Designing an antibody against a Vibrio HPt domain

A glutamate juts from a helix of the target, an HPt domain-containing protein from Vibrio, in a site where acidic side chains border a hydrophobic patch. The binder is an antibody Fv. All structures and binding outcomes here are computed predictions, and none comes from an assay.

Target sequence: MLDFNTIKAMVDNDEDVIMVLLATYLEDYGDCVDKITTLVESHDWHELFLFSHSLKGTLKIIGENSVTQRLENIEHAARQNQAPLNEDLEHAKSELAAIQSQIQHYLANENAYE

Starting design: VH: EVQLVQSGAEVKKPGASVKVSCKASGYTKYDYRTYWVRQAPGQGLEWIGEINLVFGRLNFNEKFKSRATLTVDTSTSTAYLELSSLRSEDTAVYYCARGFGGAYWGQGTLVTVSS VL: DIQMTQSPSSLSASVGDRVTITCKASQNISKSLAWFQQKPGKAPKGLIRSASILQSGVPSRFSGSGSGTDFTLTISSLQPEDFATYYCQQHSFLDKTFGQGTKVEIK

This is the structural model for those sequences.
């Protein structure tokens, strides 16, 4: 889950920077649950490694530290050409969907004031 | 409205470098990401790479990774593409683009590489 | 490498026709696909992002659909200003690949 107080502190409460950061995340990773699902089902371990590594790094930049641990496990399994543990996949997909909902809610509330 | 204005046409010899600028003006609320695309005469669009200042990332088409440099001068809102070790097949119109899904494009910069 | 294949490569159509252009990805890209219009001598123009979301100022006669590997751009009633080349581009992978283009010509 994202902590918006942490994100705000990182950017000195610059709301324009927050909006850009969150909107850019949705552009790059708005489909991440579908993409992880597809890459696992197709056994495309190389692309799963690349995607999970990129997504983990991005989430760390915005101060996320829960699903990034699951993504690290997924990344490690994929690097070794192995299917990730179902537990890690289930938790990662659930947490990523929740993060997407947090971001969508935040962006919608800002647009409502304009 | 966002306007992207690129530097003028360039003629270069093989082995040289070219640096194309892309200055944003007008309203640019969301944009610290710049895409670079080129189009050789009579050909389709070819993605070169992008610079994403939001996440501090550079992504390149592998074809260009060793020869392309992407930078941004935030004080002037100007992005730059530098392409080194030019060859005749690098002759193309070079475009910058910004915005989600490539909403805004520069007018293009013709780079001609001739021996 | 993700290959993006457009069909047809070109088509001839009359004003008022319904035009459909397809784009097929070599791998699943979910909904991470954009459509662009380019007229001769001009820069490309963004039409659609995320497979189906119209860019600002784009006429409602344009629509996009699809997910996974198969995508469609539809122009419901072709207008004179719509004669152009259309490109798809995937944003799912780091190498943001374009399709080869579809030229829409006047019949």
């Amino acid at each position: 889950m994202l902590d918006f107080n942490t994100i705000k502190a990182m950017v000195d409460n610059d709301e324009d920077v927050i909006m850009v950061l969150l909107a850019t995340y949705l552009e790059d990773y708005g489909d991440c649950v579908d993409k992880i699902t597809t890459l696992v089902e197709s056994h495309d371990w190389h692309e799963l490694f690349l995607f999970s590594h990129s997504l983990k790094g991005t989430l760390k930049i915005i101060g996320e530290n829960s699903v990034t641990q699951r993504l690290e496990n997924i990344e490690h399994a994929a690097r070794q050409n192995q299917a990730p543990l179902n537990e890690d996949l289930e938790h990662a997909k659930s947490e990523l969907a929740a993060i997407q909902s947090q971001i969508q809610h935040y962006l919608a509330n800002e647009n409502a004031y304009e | 409205e966002v306007q992207l204005v690129q530097s003028g046409a360039e003629v270069k010899k093989p082995g040289a470098s070219v640096k194309v600028s892309c200055k944003a003006s007008g309203y640019t609320k969301y944009d610290y990401r710049t895409y670079w695309v080129r189009q050789a005469p009579g050909q389709g669009l070819e993605w070169i790479g992008e610079i994403n200042l939001v996440f501090g990332r550079l992504n390149f088409n592998e074809k260009f990774k060793s020869r392309a440099t992407l930078t941004v001068d935030t004080s002037t809102s100007t992005a730059y593409l530098e392409l080194s070790s030019l060859r005749s097949e690098d002759t193309a119109v070079y475009y910058c683009a910004r915005g989600f899904g490539g909403a805004y494009w520069g007018q293009g910069t013709l780079v001609t590489v001739s021996s | 490498d993700i290959q993006m294949t457009q069909s047809p490569s070109s088509l001839s159509a009359s004003v008022g026709d319904r035009v459909t252009i397809t784009c097929k990805a070599s791998q699943n890209i979910s909904k991470s696909l954009a459509w662009f219009q380019q007229k001769p001598g001009k820069a490309p123009k963004g039409l659609i992002r995320s497979a189906s979301i119209l860019q600002s100022g784009v006429p409602s006669r344009f629509s996009g659909s699809g997910s996974g590997t198969d995508f469609t751009l539809t122009i419901s009633s072709l207008q004179p200003e719509d004669f152009a080349t259309y490109y798809c581009q995937q944003h799912s992978f780091l190498d943001k690949t374009f399709g080869q283009g579809t030229k829409v010509e006047i019949k």

H: and L: mark the binder's heavy and light chains, target residues have no prefix, and numbering is sequential along each chain. At the start, that glutamate, Glu27, and its neighbour Asp28 form salt bridges with H:Arg33. H:Phe55 lies against Leu21, Thr24, Tyr25, Thr58 and Ile61, while the light chain meets Asp31, Lys35, Thr38 and Glu47. Each mutant is made from, and compared with, the best design so far, called the working design.

1. Q: What happens on swapping H:Arg33 to Phe and L:Phe93 to Ser? A: Predicted binding is greatly reduced. The arginine pairs with Glu27 and Asp28, and L:Phe93 rests against Lys35 and Glu47. The mutant cannot be placed reliably, so its contacts are unknown, but losing either the charge or the light-chain ring could be costly.

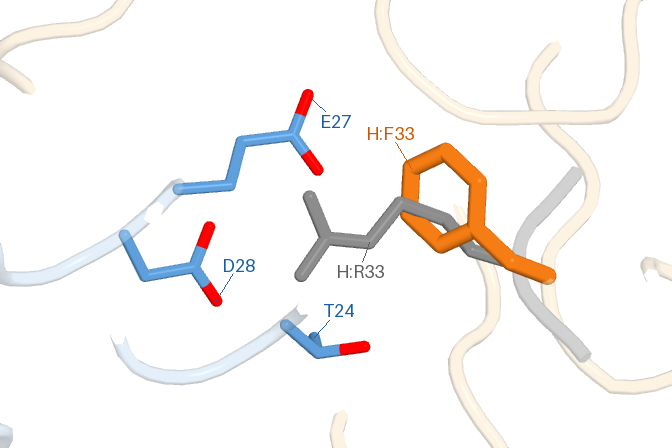
H:Arg33 to Phe is overlaid on the earlier pose near Glu27 and Asp28, with the old side chain gray, the new one orange and target residues blue. Dashes in these pictures mark polar contacts in a single prediction; only those that persist from model to model count as bonds in the text.

2. Q: How about H:Arg57 to Phe with L:Ser32 to Glu? A: Computed binding goes down. The arginine hydrogen-bonds to Tyr29 and Thr58, which phenylalanine only grazes. L:Ser32 hydrogen-bonds to Asp31, whereas glutamate brings a like charge close to it. L:Ser30 gains a bond to Asp31, apparently too little to compensate.

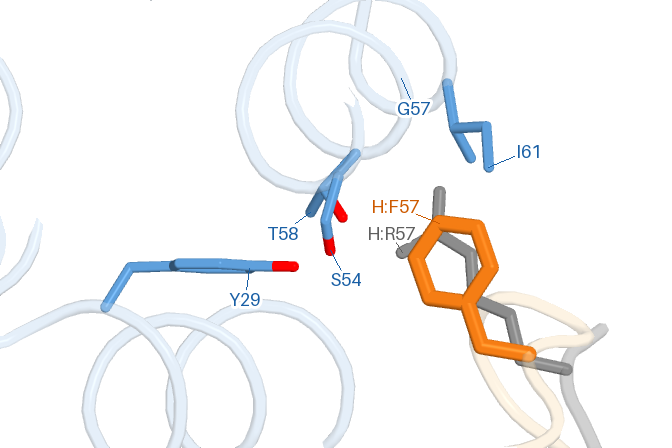
H:Arg57 to Phe is shown with Tyr29, Ser54 and Thr58.

3. Q: What follows from H:Arg33 to His and H:Phe100 to Tyr? A: The pair is predicted to weaken binding. Histidine, shorter and mostly neutral, gives up the salt bridges to Glu27 and Asp28. Tyrosine keeps the ring's contacts with Ala23 and Glu27, adds Leu26 and bonds to the Glu27 backbone, but the backbone of H:Gly101 loses its own bond to Glu27. The losses seem to outweigh the gains.

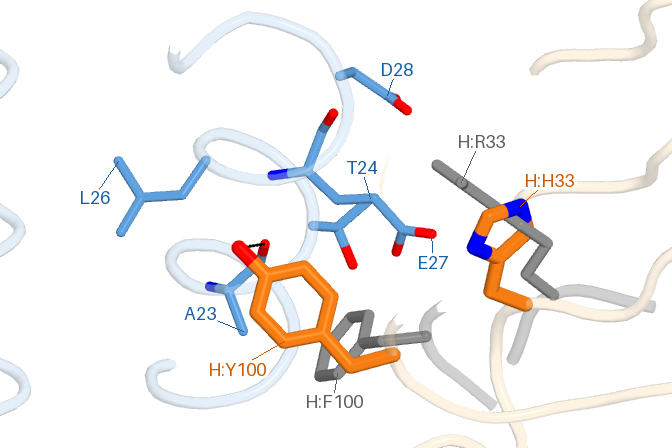
H:Phe100 to Tyr and H:Arg33 to His appear beside Ala23, Leu26, Glu27 and Asp28.

4. Q: What do H:Asp31 to Glu and L:Ser92 to Arg do? A: This mutant is far less likely to bind, by the model. H:Asp31 has no lasting target contact, while L:Ser92 hydrogen-bonds to Lys35 through backbone and side chain. Arginine might repel that lysine, though there is no dependable structure to confirm it.

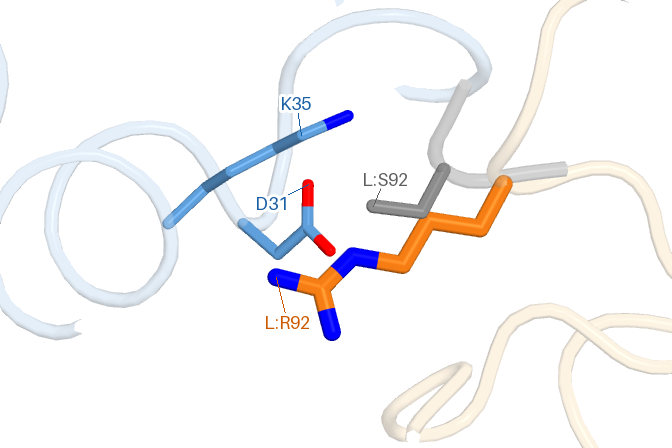
L:Ser92 to Arg is drawn with Asp31 and Lys35.

5. Q: What comes of H:Tyr32 to Phe plus L:Ser32 to Tyr? A: Computed binding drops sharply. H:Tyr32 touches Val20, and L:Ser32 bonds to Asp31. A bulky ring may not fit where the serine sits, but the mutant's placement is uncertain and neither swap can be singled out.

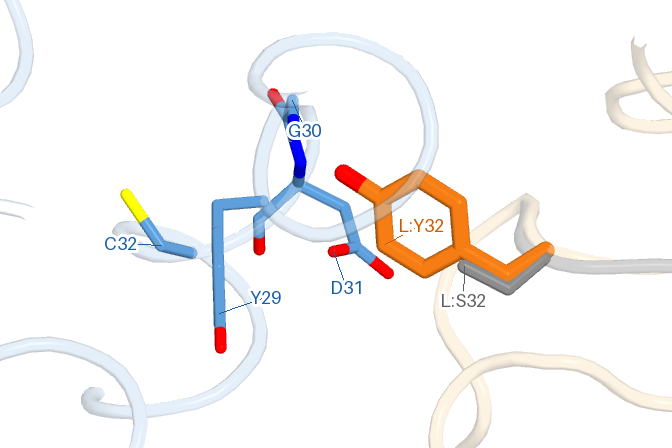
L:Ser32 to Tyr is overlaid on the earlier pose near Tyr29, Gly30, Asp31 and Cys32.

6. Q: And H:Lys29 to Ile with H:Arg57 to Thr? A: These swaps are predicted to impair binding severely. The lysine only brushes Asp16 and Val20, whereas the arginine bonds to Tyr29 and Thr58. Threonine is probably too short to do the same, although the model offers no trustworthy complex to inspect.

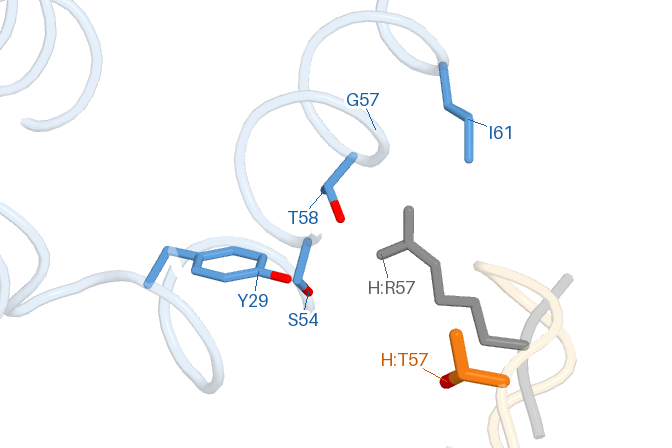
H:Arg57 to Thr is seen with Tyr29, Ser54 and Thr58.

7. Q: How does the design fare with L:Gln27 to Arg and L:Ser30 to Lys? A: Predicted binding is much reduced. L:Gln27 makes no consistent contact, and L:Ser30 sits against Asp31. Positive charge looks suited to this acidic surface, yet the mutant finds no clear position, and the contacts do not explain why.

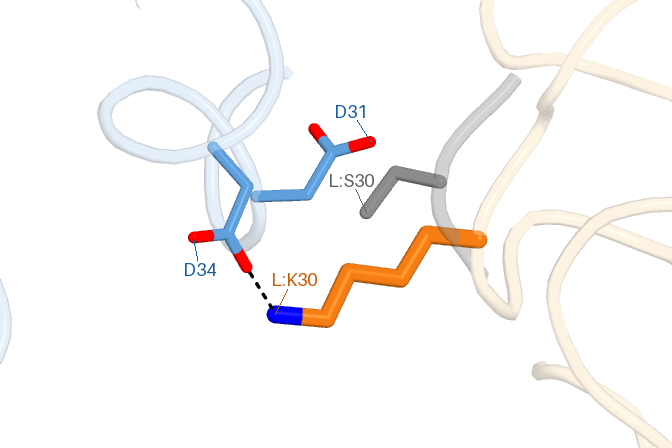
L:Ser30 to Lys appears with Asp31 and Asp34.

8. Q: What is the effect of H:Val54 to Leu and H:Phe55 to Trp? A: Predicted binding is improved, and this becomes the working design. Leucine keeps valine's contact with Thr24 but not Leu21. Tryptophan also leaves Leu21, retains Thr24, Tyr25, Thr58 and Ile61, reaches Ile62 and hydrogen-bonds to Asp28. Nearby, H:Arg57 settles against Ser54. An indole, with its broad face and NH donor, plausibly suits a hydrophobic patch edged by an acid, though the swaps are not tested apart.

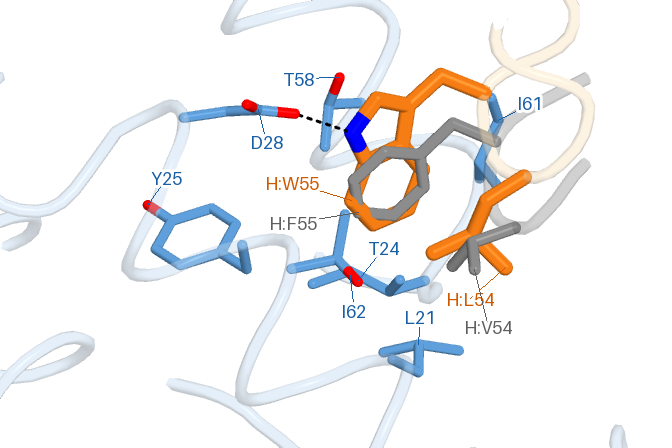
H:Phe55 to Trp and H:Val54 to Leu are shown among Leu21, Thr24, Tyr25, Asp28, Thr58, Ile61 and Ile62.

9. Q: What about H:Leu54 to Trp with H:Trp55 to Phe? A: Computed binding falls steeply. Position 54 moves from Thr24 to Val11, Val17 and Leu21. Phenylalanine meets Leu21, Thr58 and Ile61 but cannot bond to Asp28. H:Arg57 also loses its bond to Tyr29, and L:Asn28 leaves Thr38, suggesting a shift across the interface.

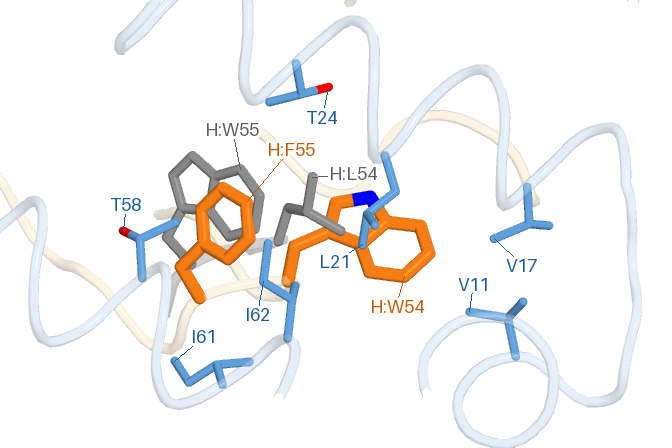
H:Trp55 to Phe and H:Leu54 to Trp are drawn with Val11, Val17, Leu21, Thr58 and Ile61.

10. Q: Where do H:Trp55 to His and L:Leu94 to Gln lead? A: By the model, the mutant is much less likely to bind. Histidine merely skims the patch that tryptophan covers, and H:Arg57 loses its bonds to Tyr29 and Thr58. Glutamine, like leucine, hardly reaches Leu50. New contacts, including a bond from H:Asn52 to Asp28, apparently cannot make up the difference.

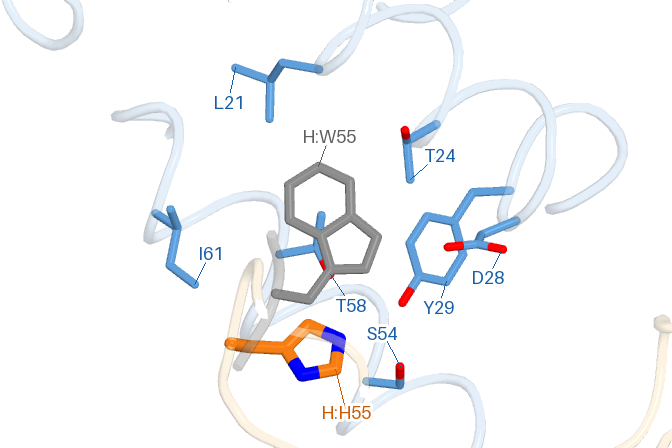
H:Trp55 to His is pictured with Asp28, Tyr29, Ser54, Thr58 and Ile61.

11. Q: What results from H:Arg33 to Trp and H:Leu54 to Asn? A: Together they are predicted to weaken binding greatly. Tryptophan has no charge to offer Glu27 and Asp28, and asparagine puts a polar group where leucine meets Thr24. Either could matter, and the new contacts cannot be modelled with confidence.

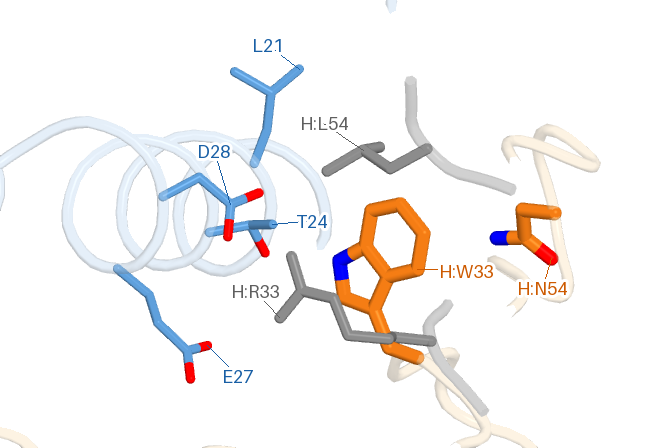
H:Arg33 to Trp and H:Leu54 to Asn are overlaid on the earlier pose near Leu21, Thr24, Glu27 and Asp28.

12. Q: How do H:Phe100 to Leu and L:Leu94 to Arg turn out? A: Computed binding goes up, and both swaps join the working design. H:Leu100 touches Ala23, Thr24 and Glu27, just as the ring does. Where L:Leu94 only grazes Leu50, arginine lies against it and forms a salt bridge with Glu47. That charge pair is an appealing explanation, although the heavy-chain swap may also contribute.

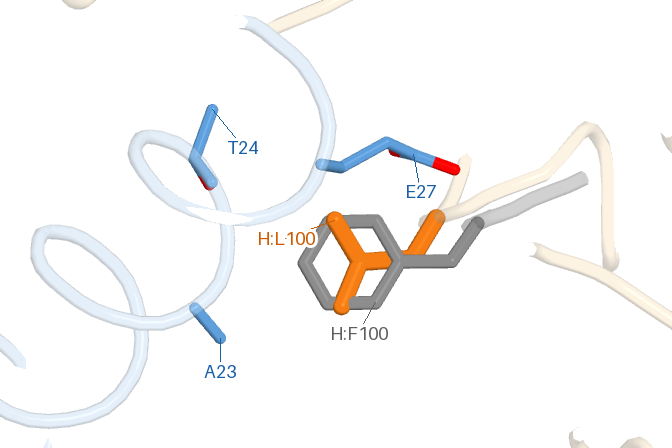
H:Phe100 to Leu is shown beside Ala23, Thr24 and Glu27.

13. Q: What happens with L:Ser30 to Lys and L:Arg49 to Ser? A: Predicted binding is sharply reduced. Lysine touches Asp31 as serine does, without forming a salt bridge, and framework position 49 loses its faint contact with Glu27. L:Ser92 gains a bond to Asp31 but drops its side-chain bond to Lys35, L:Ser32 stops bonding to Asp31, and L:Phe93 leaves Glu47. The light chain's polar network seems to be disturbed.

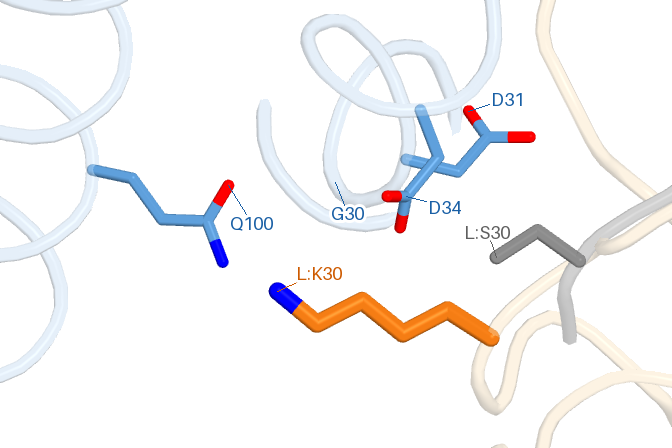
L:Ser30 to Lys is drawn with Gly30, Asp31 and Asp34.

14. Q: And H:Arg57 to Phe alongside L:Ser92 to Lys? A: The combination is predicted to impair binding badly. Phenylalanine forfeits the arginine's hydrogen bonds to Tyr29, Ser54 and Thr58. Lysine touches Asp31 and keeps the backbone bond to Lys35, but replaces the serine's bonding hydroxyl with a like charge. L:Ser30, L:Phe93 and L:Arg94 also lose contacts, which gains at H:Asn52 and H:Trp55 do not appear to offset.

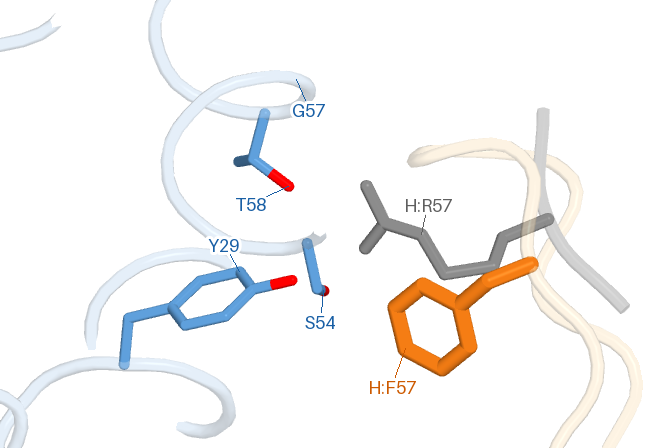
H:Arg57 to Phe appears with Tyr29, Ser54, Gly57 and Thr58.

15. Q: What do H:Tyr32 to Phe and L:Ser30 to Tyr bring? A: Predicted binding is essentially unchanged, so the working design stays. Phenylalanine keeps Val20 and adds Val17. Tyrosine extends beyond Asp31 to Asp34, Lys35 and Thr38, and the L:Lys31 backbone bonds to Asp31. The contacts leave it unclear why this wider coverage yields no gain.

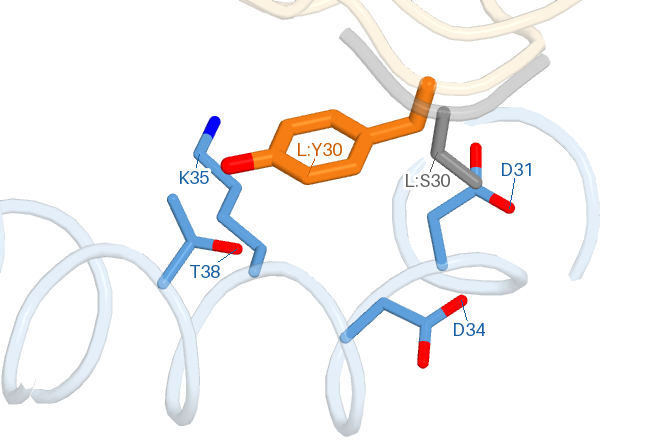
L:Ser30 to Tyr is seen with Asp31, Asp34, Lys35 and Thr38.

16. Q: How about L:Ile29 to Leu with L:Phe93 to Tyr? A: This mutant is about as likely to bind, by the model, and is not kept. Position 29 remains at the fringe of Asp31. Tyrosine loses Leu39 but still rests on Lys35 and Glu47, so either ring seems to serve.

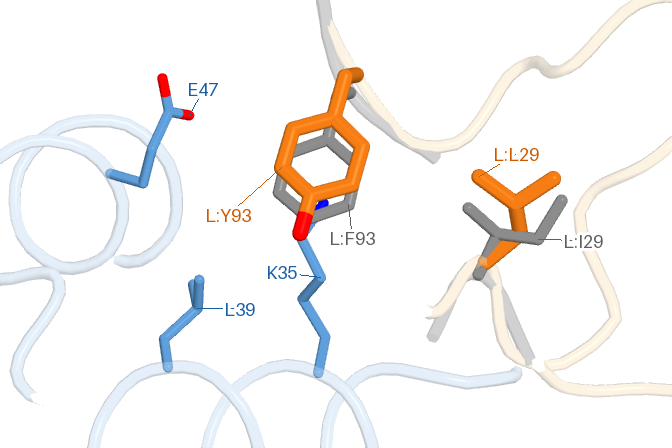
L:Phe93 to Tyr and L:Ile29 to Leu are shown with Lys35, Leu39 and Glu47.

17. Q: What follows from H:Tyr27 to Lys and H:Arg33 to Lys? A: Computed binding holds roughly level, and neither swap is carried forward. Position 27 gives up only a marginal contact with Asp16. H:Lys33 preserves the salt bridges to Glu27 and Asp28. Since the mutants with Phe, His or Trp here all fare worse, positive charge is probably what counts.

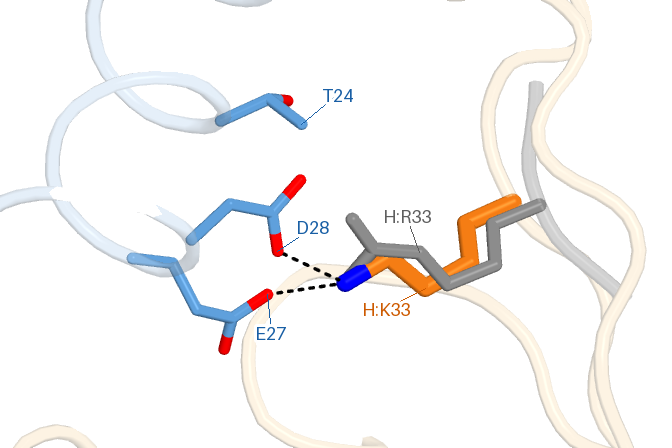
H:Arg33 to Lys is pictured with Thr24, Glu27 and Asp28.

18. Q: What comes of L:Ser30 to Phe and L:His91 to Arg? A: The pair is predicted to strengthen binding, and both swaps are kept. Phenylalanine spreads from Asp31 across Asp34, Lys35 and Thr38, and the L:Lys31 backbone bonds to Asp31. Arginine forms a salt bridge with Glu27, which histidine scarcely reaches. Tyrosine makes the same contacts at position 30 in mutant 15 without a gain, which hints at a role for the salt bridge, but neither swap is isolated.

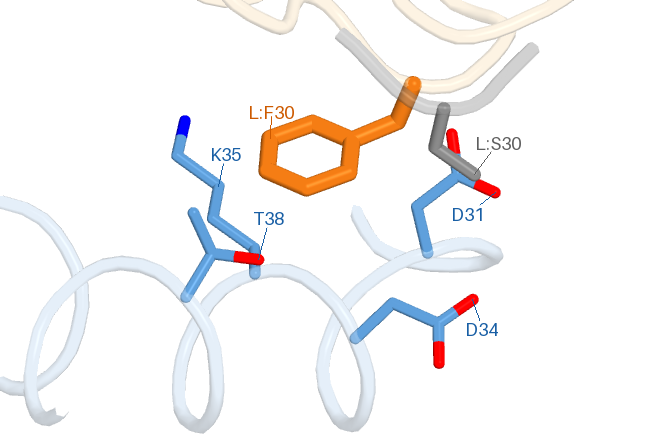
L:Ser30 to Phe is drawn beside Asp31, Asp34, Lys35 and Thr38.

Mutant 18 is the best design overall and, by the model, far more likely to bind than the start. It carries H:Val54 to Leu, H:Phe55 to Trp, H:Phe100 to Leu, L:Ser30 to Phe, L:His91 to Arg and L:Leu94 to Arg, and its interface is predicted with confidence.

Final design: VH: EVQLVQSGAEVKKPGASVKVSCKASGYTKYDYRTYWVRQAPGQGLEWIGEINLLWGRLNFNEKFKSRATLTVDTSTSTAYLELSSLRSEDTAVYYCARGLGGAYWGQGTLVTVSS VL: DIQMTQSPSSLSASVGDRVTITCKASQNIFKSLAWFQQKPGKAPKGLIRSASILQSGVPSRFSGSGSGTDFTLTISSLQPEDFATYYCQQRSFRDKTFGQGTKVEIK

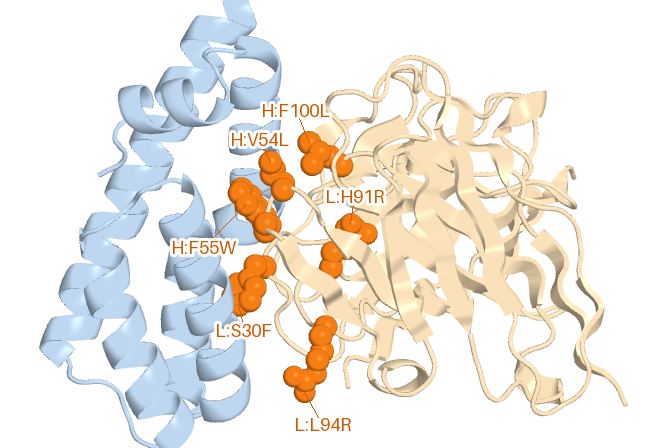
The final complex has the target in pale blue and the binder in pale orange, with side chains that differ from the start as orange spheres.

What does this target want from a binder? Because the swaps come in pairs, lessons about single positions are inferences. The predictions favor long, positive side chains that reach particular acids: in the final design H:Arg33 pairs with Asp28, L:Arg91 with Glu27 and L:Arg94 with Glu47. Lysine appears to be an acceptable stand-in for H:Arg33.

They also favor a large aromatic with a hydrogen-bond donor, H:Trp55, over the hydrophobic patch beside Asp28, with H:Arg57 bonding to Tyr29, Ser54 and Thr58. Medium-sized hydrophobic residues, H:Leu54 and H:Leu100, fit around Thr24. On the light chain, rings are accommodated at positions 30 and 93, while the small, polar L:Ser92 holds Lys35.

The predictions disfavor mutants that remove the charge of H:Arg33, replace H:Arg57 with Phe or Thr, shrink H:Trp55, or put Glu or Tyr in place of L:Ser32. Adding positive charge indiscriminately is also best avoided: every mutant with Lys at light-chain position 30, or Lys or Arg at 92, has much weaker predicted binding, even against so acidic a site.